# Fitting a helical minibinder to a bacterial HPr domain

The site on this bacterial HPr domain-containing protein poses a problem of mixed chemistry. Leucine, isoleucine and methionine side chains lie exposed on its helices, bordered by lysines, an arginine and polar loops. A binder has to cover the greasy surface without stranding the polar groups around it.

Target sequence: MRKPSTKYCAKKTKSFKIVNNSGLHARAAAEFVKVAKKFPADIAVKKGALSVNGKSILAVLMLGAENGDTIEIEATGPKAEEALKHLEELIQAGFHE

Starting binder, a three-helix design of 63 residues: DNNKSEEEREELKRELREDFEEFLKQFSNEPKVSGERARKIFEEAKKGNEEKVIEIIVDMILA

Structure prediction before any mutation:
Amino acid sequence: MRKPSTKYCAKKTKSFKIVNNSGLHARAAAEFVKVAKKFPADIAVKKGALSVNGKSILAVLMLGAENGDTIEIEATGPKAEEALKHLEELIQAGFHE
Amino acid sequence: DNNKSEEEREELKRELREDFEEFLKQFSNEPKVSGERARKIFEEAKKGNEEKVIEIIVDMILA
Repeated sequence: MRKPSTKYCAKKTKSFKIVNNSGLHARAAAEFVKVAKKFPADIAVKKGALSVNGKSILAVLMLGAENGDTIEIEATGPKAEEALKHLEELIQAGFHE
Repeated sequence: DNNKSEEEREELKRELREDFEEFLKQFSNEPKVSGERARKIFEEAKKGNEEKVIEIIVDMILA
């Protein structure tokens, strides 16, 4: 297995608490994916043992994250830190709900 | 809100269609999804009811 360089293919991981009443359901999932797709980095979203593709509305919906849940977001590749920062801002704004 | 959401609805359908085959390939190899509703949606997608599944999900997103 090849390990990516830490300079350009860094993996960044951060956990966030879901603060909007509906959680990562419906419109919030669509908004999450819209932001994630703006960045070239791979985005994975985790809750418990389940990890899903953060650039797929279907996958994010199936994660089933609710108000008060903590999710972990892994961004790998170009602009991973920037991707996490934008996703953090969205999550902390309650997905603009 | 019917007329204003029609444009949003069509955009959501395009995004779901675009990712649909890739999503199914990923989940066909890893079929452990949580939630009864998610499982039923996945089963309908495997039967080739893609457009029906996309409509259901869009309704959920816009509801």

Every structure and binding effect described here is a computed prediction, however plausible, and none has been measured.

At the outset, the binder's L16, F20, F23 and F27 line up along helix 1 against the target's I57, L58, A59 and M62, while its D19 pairs with target K37. Binder V33 and A38 also meet target M62, and binder I57 and I61 reach target L58, L61 and A26 from helix 3.

Each round makes substitutions in the binder and compares the result with the reference, the best design up to that point.

## Round 1: L16K and F20Y

Together, L16K and F20Y are expected to reduce affinity. In the reference, both helix 1 residues rest on target L58, and binder L16 also covers target I57. The variant cannot be placed reliably, so its contacts are unknown. A charge and a hydroxyl may be costly to bury against these hydrocarbon side chains. The starting design remains the reference.

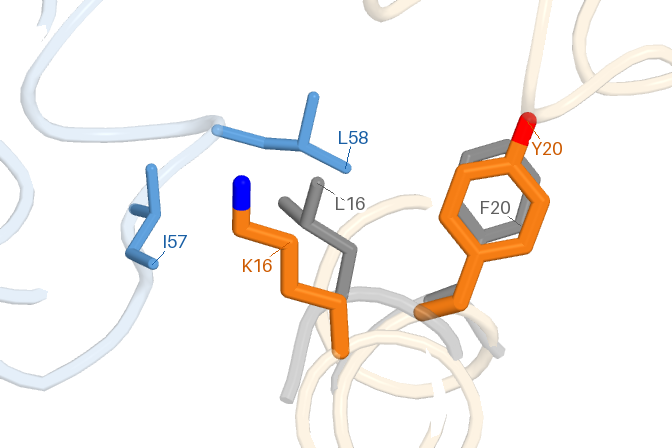
L16K and F20Y near target I57 and L58, with the variant overlaid on the earlier pose; old side chains are gray, new ones orange and target residues blue. Only one of the repeated predictions is pictured each time, with dashes for its possible hydrogen bonds; the discussion ignores those that don't recur across predictions.

## Round 2: L16F, D19N, A38P and I57T

Reduced affinity is expected from L16F, D19N, A38P and I57T, and no dependable pose emerges. Binder N19 lacks the charge that paired with target K37, proline can disrupt helix 2, and T57 brings a hydroxyl where isoleucine met target L58 and L61. Any of these, or the bulkier F16, could be responsible. The set is dropped.

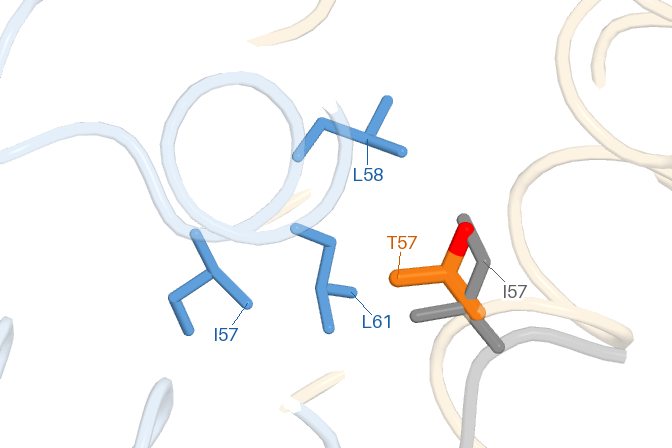
I57T in the binder, with target I57, L58 and L61.

## Round 3: L16F, D19L, Q26E and L62R

The combination of L16F, D19L, Q26E and L62R is expected to reduce affinity. Its binding mode is uncertain, but leucine at binder position 19 cannot keep the salt bridge to target K37. Binder L62 only grazed target R27, and an arginine there might repel it. Binder E26 adds a charge near target N53. None is kept.

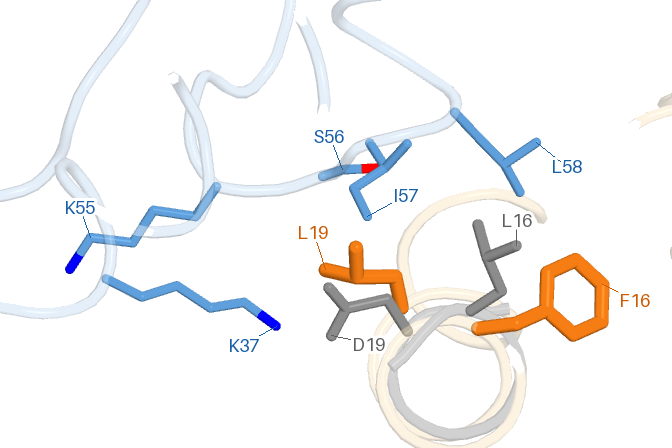
D19L and L16F overlaid on the earlier pose, with target K37, K55, S56, I57 and L58.

## Round 4: G35S and I57V

G35S with I57V is expected to enhance affinity greatly. Binder V57, in helix 3, is a carbon smaller than isoleucine yet still lies against target L58 and L61. Binder position 35, in a loop, makes no lasting target contact before or after. The contacts therefore leave the gain unexplained, though serine might restrain the loop or valine might allow a closer fit. This variant becomes the reference.

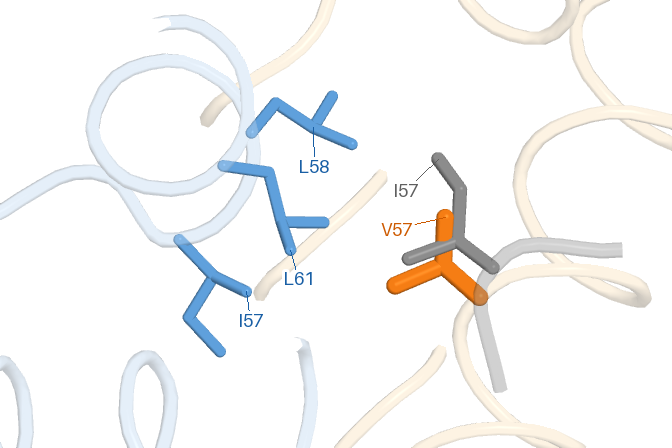
I57V in the binder, beside target I57, L58 and L61.

## Round 5: F23L and I61A

A large loss of affinity is expected with F23L and I61A. In the reference, binder F23 spans target L58 and M62, while binder I61 nestles against target A26, A30 and I57. Shrinking both probably leaves gaps in separate parts of the interface, and the variant has no trustworthy pose. The reference stands.

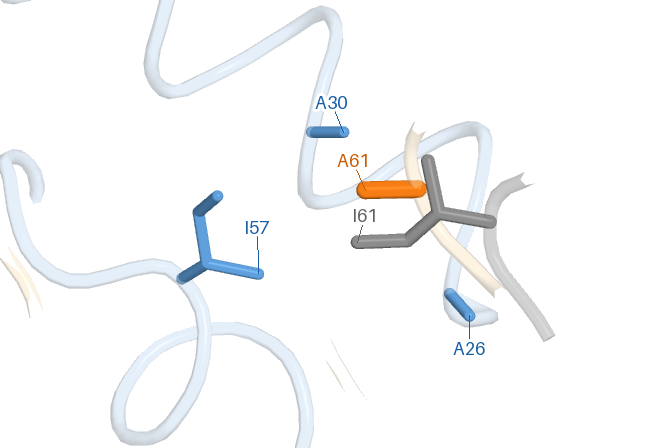
I61A, with target A26, A30 and I57.

## Round 6: D19E and F42Y

D19E and F42Y are expected to enhance affinity. In the current reference, binder D19 lies against target S56 and hydrogen bonds to the backbone of target I57. The longer E19 keeps these contacts, adds hydrogen bonds to target S56 and the L58 backbone, and leans on target I57 and L58. Backbone NH groups at the start of a helix are natural partners for a carboxylate, and glutamate seems to reach them better.

Binder position 42 only brushes target M62 with either ring. Elsewhere, binder S34 gains a hydrogen bond to target K47, binder Q26 loses one to the target S51 backbone, and binder V57 leaves target L58. E19 is the likelier contributor, though it is not tested alone. Both substitutions enter the reference.

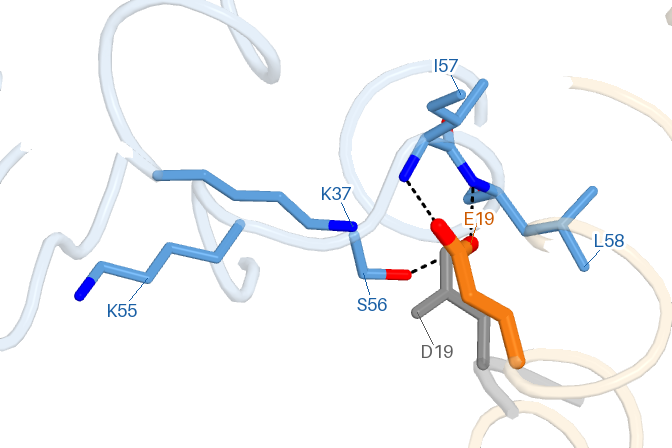
D19E, with target K37, K55, S56, I57 and L58.

## Round 7: L16H and I61M

Pairing L16H with I61M is expected to reduce affinity sharply. The more polar binder H16 hardly reaches target K37 and I57, where leucine covered I57 and L58. Binder M61 moves from target A26 toward K34, and its backbone hydrogen bond switches from target R27 to K34.

Binder E19 now pairs with target K37 but loses its bonds to S56 and the I57 backbone. The binder appears to have shifted, and its new contacts evidently do not compensate. The pair is discarded.

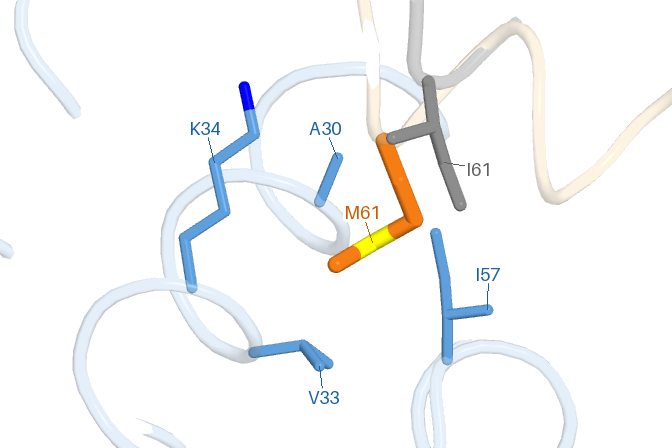
I61M with target A30, V33, K34 and I57, the old binder overlaid on the new pose.

## Round 8: M60V and L62W

With M60V and L62W, affinity is expected to fall steeply. Binder V60 still meets target A26, and binder W62 is as marginal to target R27 as leucine was. These contacts do not account for the loss. Valine's weaker preference for helices or tryptophan's bulk might disturb helix 3. Neither is retained.

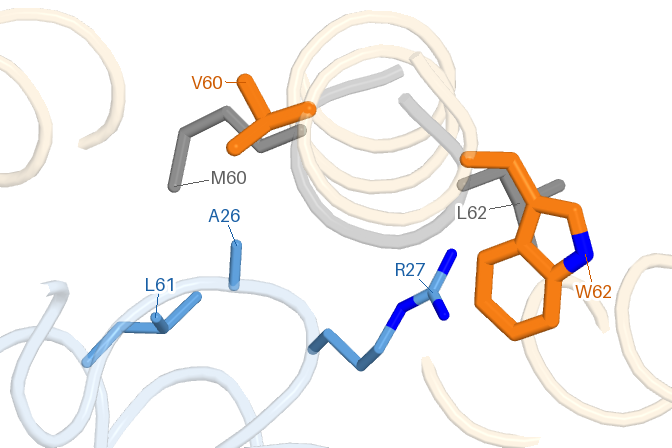
M60V and L62W, with target A26, R27 and L61.

## Round 9: E8V and M60P

E8V plus M60P is expected to reduce affinity substantially. Binder V8 gives up the salt bridge to target R27, and binder P60 scarcely reaches target A26, which methionine rested against. Binder E19 also loses its packing against target I57. Proline has no backbone NH to donate and may distort helix 3 just before binder I61. The reference is unchanged.

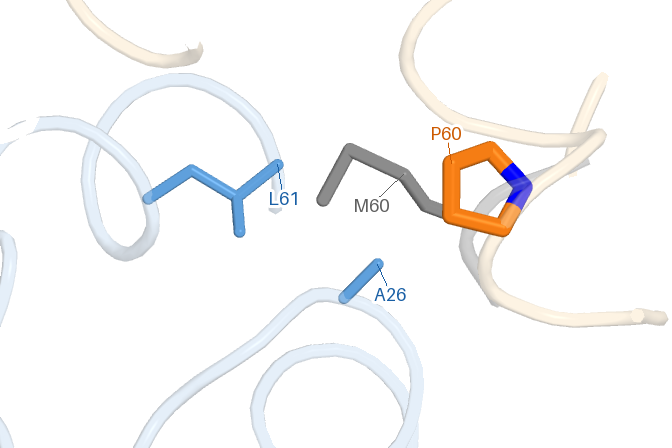
M60P, with target A26 and L61.

## Round 10: D1S, E15Q, S28Q and E30H

Enhanced affinity is expected from D1S, E15Q, S28Q and E30H. Only binder position 15 holds a steady target contact, trading a salt bridge with K37 for packing against I57. Neutral glutamine may sit more comfortably beside that hydrophobic side chain. The other substitutions lie in loops, and the set as a whole removes negative charge, so the cause cannot be pinned down. All four pass into the new reference.

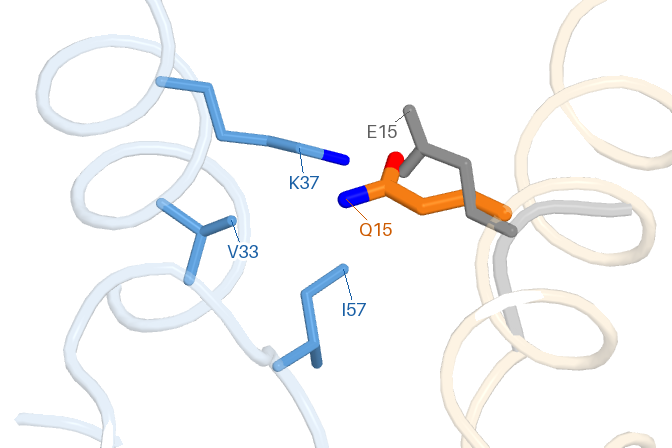
E15Q, with target V33, K37 and I57.

## Round 11: F27V and R37L

F27V and R37L are expected to reduce affinity markedly. The ring of binder F27 covers target A59 and M62, whereas valine makes no lasting contact. Binder I41 also loses target M62, although binder V33 picks it up. Binder position 37 remains peripheral, drifting from target H25 to L61. Poorer coverage of the methionine is a plausible cause, and the variant is set aside.

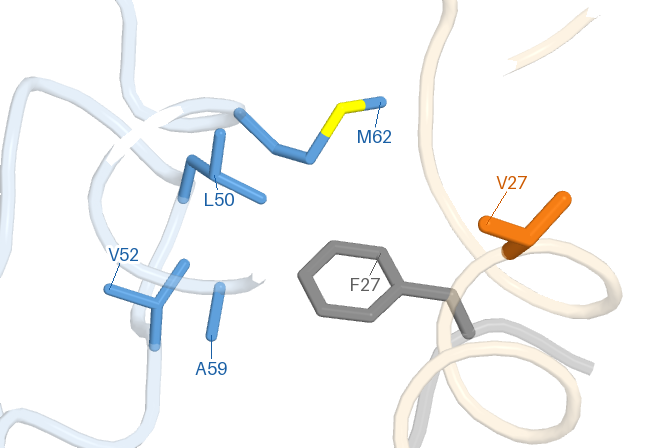
F27V, with target L50, V52, A59 and M62.

## Round 12: E8K and Q26L

E8K with Q26L is expected to leave affinity about the same. Binder K8 forfeits the salt bridge to target R27, while binder L26 settles onto target V52, A59 and M62, a surface suited to leucine where glutamine made only glancing contact.

Other contacts reshuffle: binder F20 gains target L58, for example, while binder I41 loses target M62. Gains and losses may cancel, and the reference is kept.

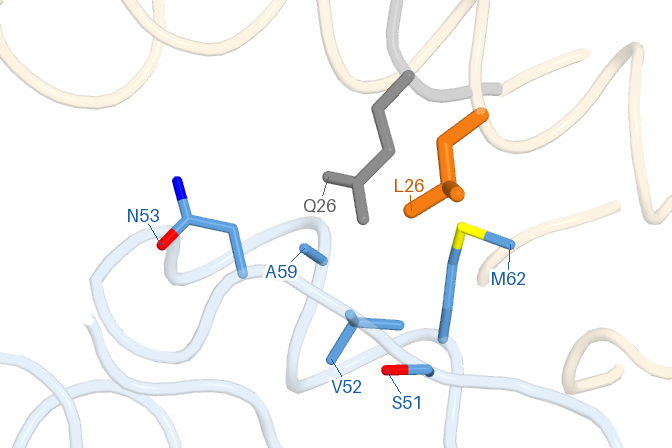
Q26L, with target S51, V52, N53, A59 and M62.

## Round 13: E19Y, R37Q, Y42L and I61Q

Much lower affinity is expected for E19Y, R37Q, Y42L and I61Q, and the binding mode is unresolved. Tyrosine lacks the carboxylate that binder E19 offers to target S56 and the neighboring backbone. Binder Q61 puts an amide where isoleucine met target A26, A30 and I57. These seem likelier causes than the changes at binder positions 37 and 42, which had little contact to lose. The set is not adopted.

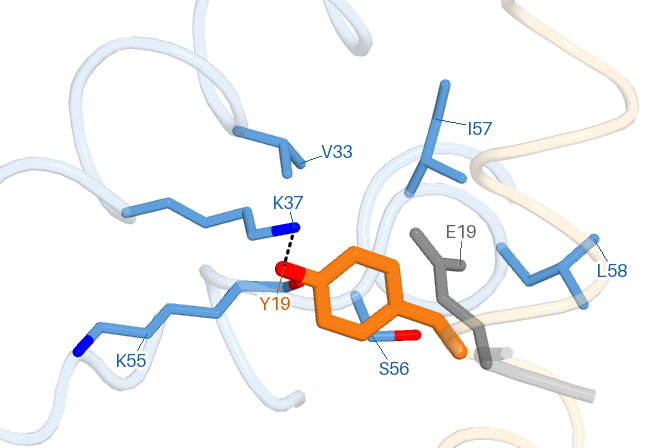
E19Y, with target V33, K37, K55, S56, I57 and L58.

## Round 14: F27V and I61V

Combining F27V and I61V is expected to reduce affinity severely. Binder V27 again falls short of target A59 and M62. Binder V61 keeps target A26 and A30 but loses target I57 and the backbone hydrogen bond to target R27. Binder Q15 also leaves target I57. Both replacements are hydrophobic, which suggests that size and shape matter too. The reference holds.

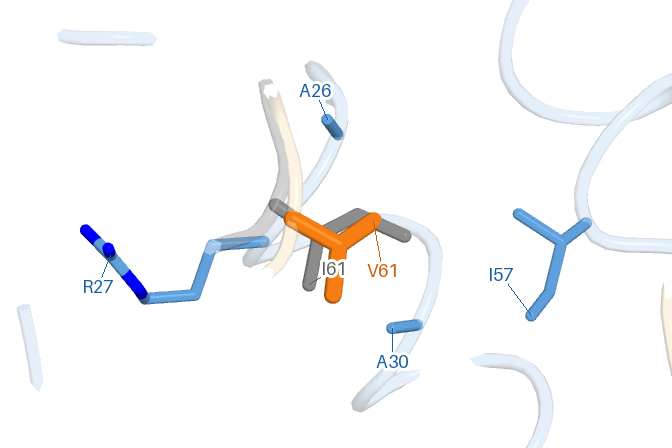
I61V, with target A26, R27, A30 and I57.

## Round 15: F27V and E51D

Affinity is expected to decline with F27V and E51D. Binder position 51 has no steady target contact as either acid, making this the clearest look at F27V. Valine once more loses target A59 and M62, and binder Q15 and I41 lose target I57 and M62, respectively. The missing ring is the probable cause, though aspartate could also weaken helix 3. Neither change carries forward.

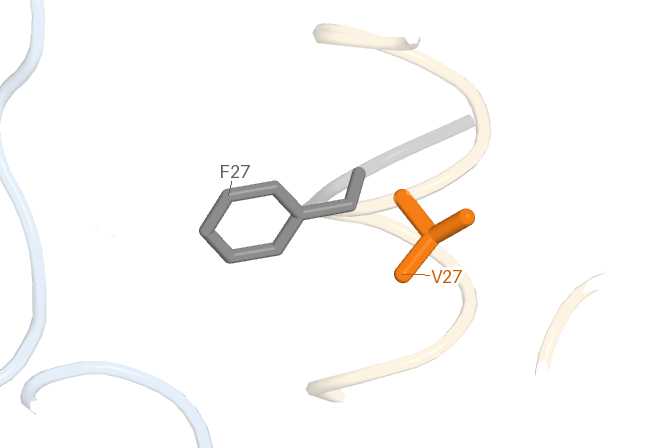
F27V, with the old binder overlaid on the new pose and no target residue near enough to draw.

## Round 16: F27Y and A38K

F27Y and A38K are expected to reduce affinity considerably. Binder Y27 retains target M62 but loses A59. Binder K38, in helix 2, keeps target M62 and adds packing and a backbone hydrogen bond with target L61, while binder I61 loses target I57. Larger, more polar residues around the methionine may push the binder out of register despite the added contacts. The variant is dropped.

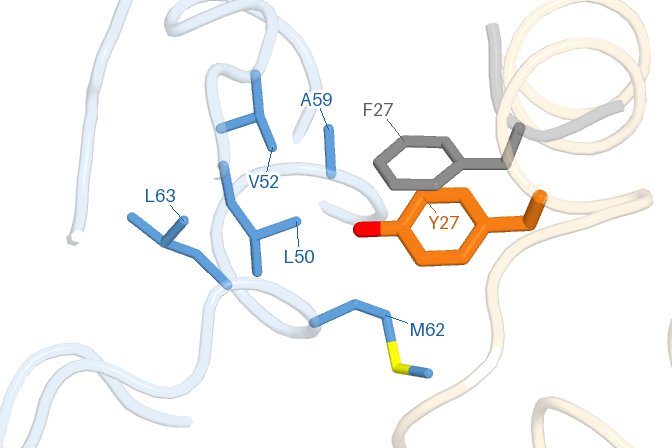
F27Y, with target L50, V52, A59, M62 and L63.

## Round 17: E8L, E19D, S34R and R37D

The set E8L, E19D, S34R and R37D is expected to reduce affinity. Binder D19 still lies against target S56 but loses the hydrogen bonds that glutamate made, consistent with round 6. Binder L8 cannot pair with target R27, binder R34 loses serine's bond to target K47, and binder D37 stays marginal. New hydrogen bonds from binder Q15 and E22 to target K37 and N53 apparently do not make up the difference. The reference stays.

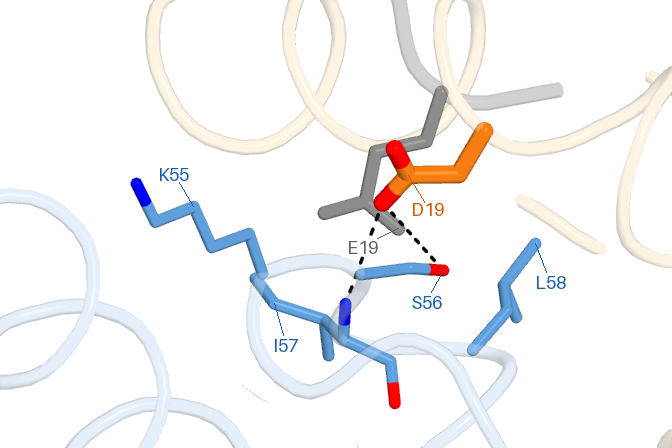
E19D, with target K55, S56, I57 and L58.

## Round 18: R37L and I61Q

A major drop in affinity is expected from R37L and I61Q, with no reliable pose. Binder R37 only skims target H25, whereas binder I61 fits against target A26, A30 and I57. As in round 13, glutamine may be too polar for this patch, although R37L could contribute. The pair is rejected.

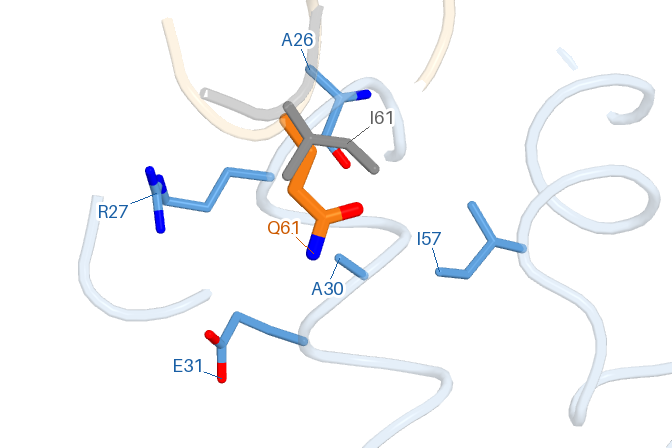
I61Q overlaid on the earlier pose, with target A26, R27, A30, E31 and I57.

## Round 19: L16W, F23I, R37L and Y42V

L16W, F23I, R37L and Y42V are expected to reduce affinity greatly. The variant cannot be positioned with confidence. Binder W16 may crowd target I57 and L58, while binder I23 lacks the broad ring that spanned target L58, A59 and M62. The changes at binder positions 37 and 42 might affect the fold. None is carried forward.

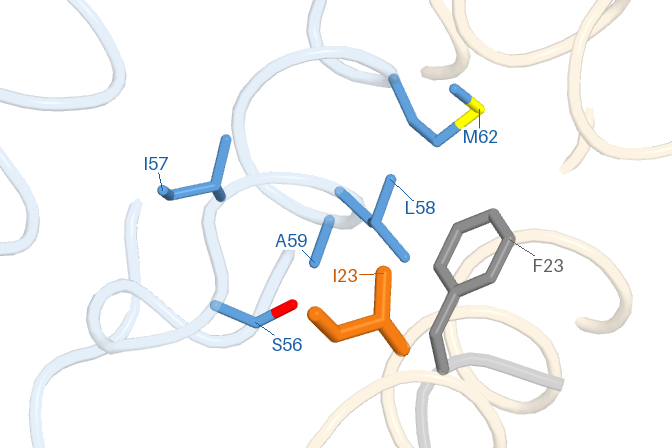
F23I overlaid on the earlier pose, with target S56, I57, L58, A59 and M62.

## The resulting design

The best design comes from round 10 and carries D1S, E15Q, D19E, S28Q, E30H, G35S, F42Y and I57V. Its interface is modelled with confidence, and its affinity is expected to be far higher than that of the starting binder.

Final sequence: SNNKSEEEREELKRQLREEFEEFLKQFQNHPKVSSERARKIYEEAKKGNEEKVIEIVVDMILA

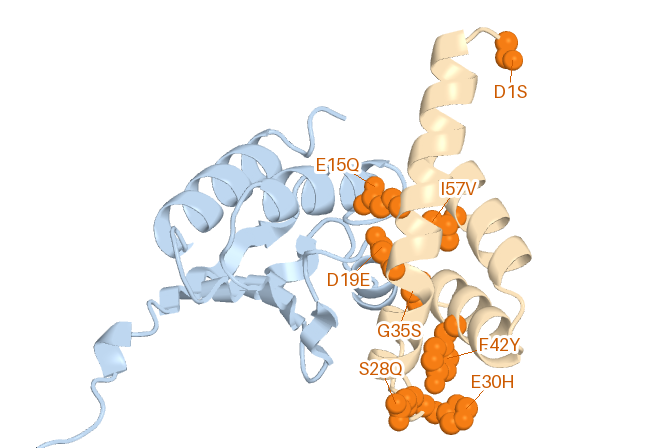
The final complex, with the target pale blue, the binder pale orange and side chains that differ from the start as orange spheres.

## What this target wants

The predictions favor close hydrophobic coverage of the target's I57, L58, A59, L61 and M62. The binder supplies leucine at 16, phenylalanines at 23 and 27, and valine at 57, with A38 and I41 flanking the methionine. Binder position 61 favors isoleucine against target A26, A30 and I57; variants with smaller, longer or polar residues there all fare much worse.

At the polar edge, the predictions favor glutamate at binder position 19, reaching target S56 and the backbone of I57 and L58. Binder S34 bonds to target K47, and binder E8 pairs with target R27. Salt bridges seem more negotiable than packing, since designs lose those at binder positions 8 and 15 without a predicted penalty.

The changes to avoid are shrinking the aromatic side chains at binder positions 23 and 27, putting polar groups on the hydrophobic patch, crowding target M62 with lysine, and placing proline in the contacting helices. Because every substitution is made alongside others, these preferences remain inferences, firmest where the same loss recurs, as at binder positions 27 and 61.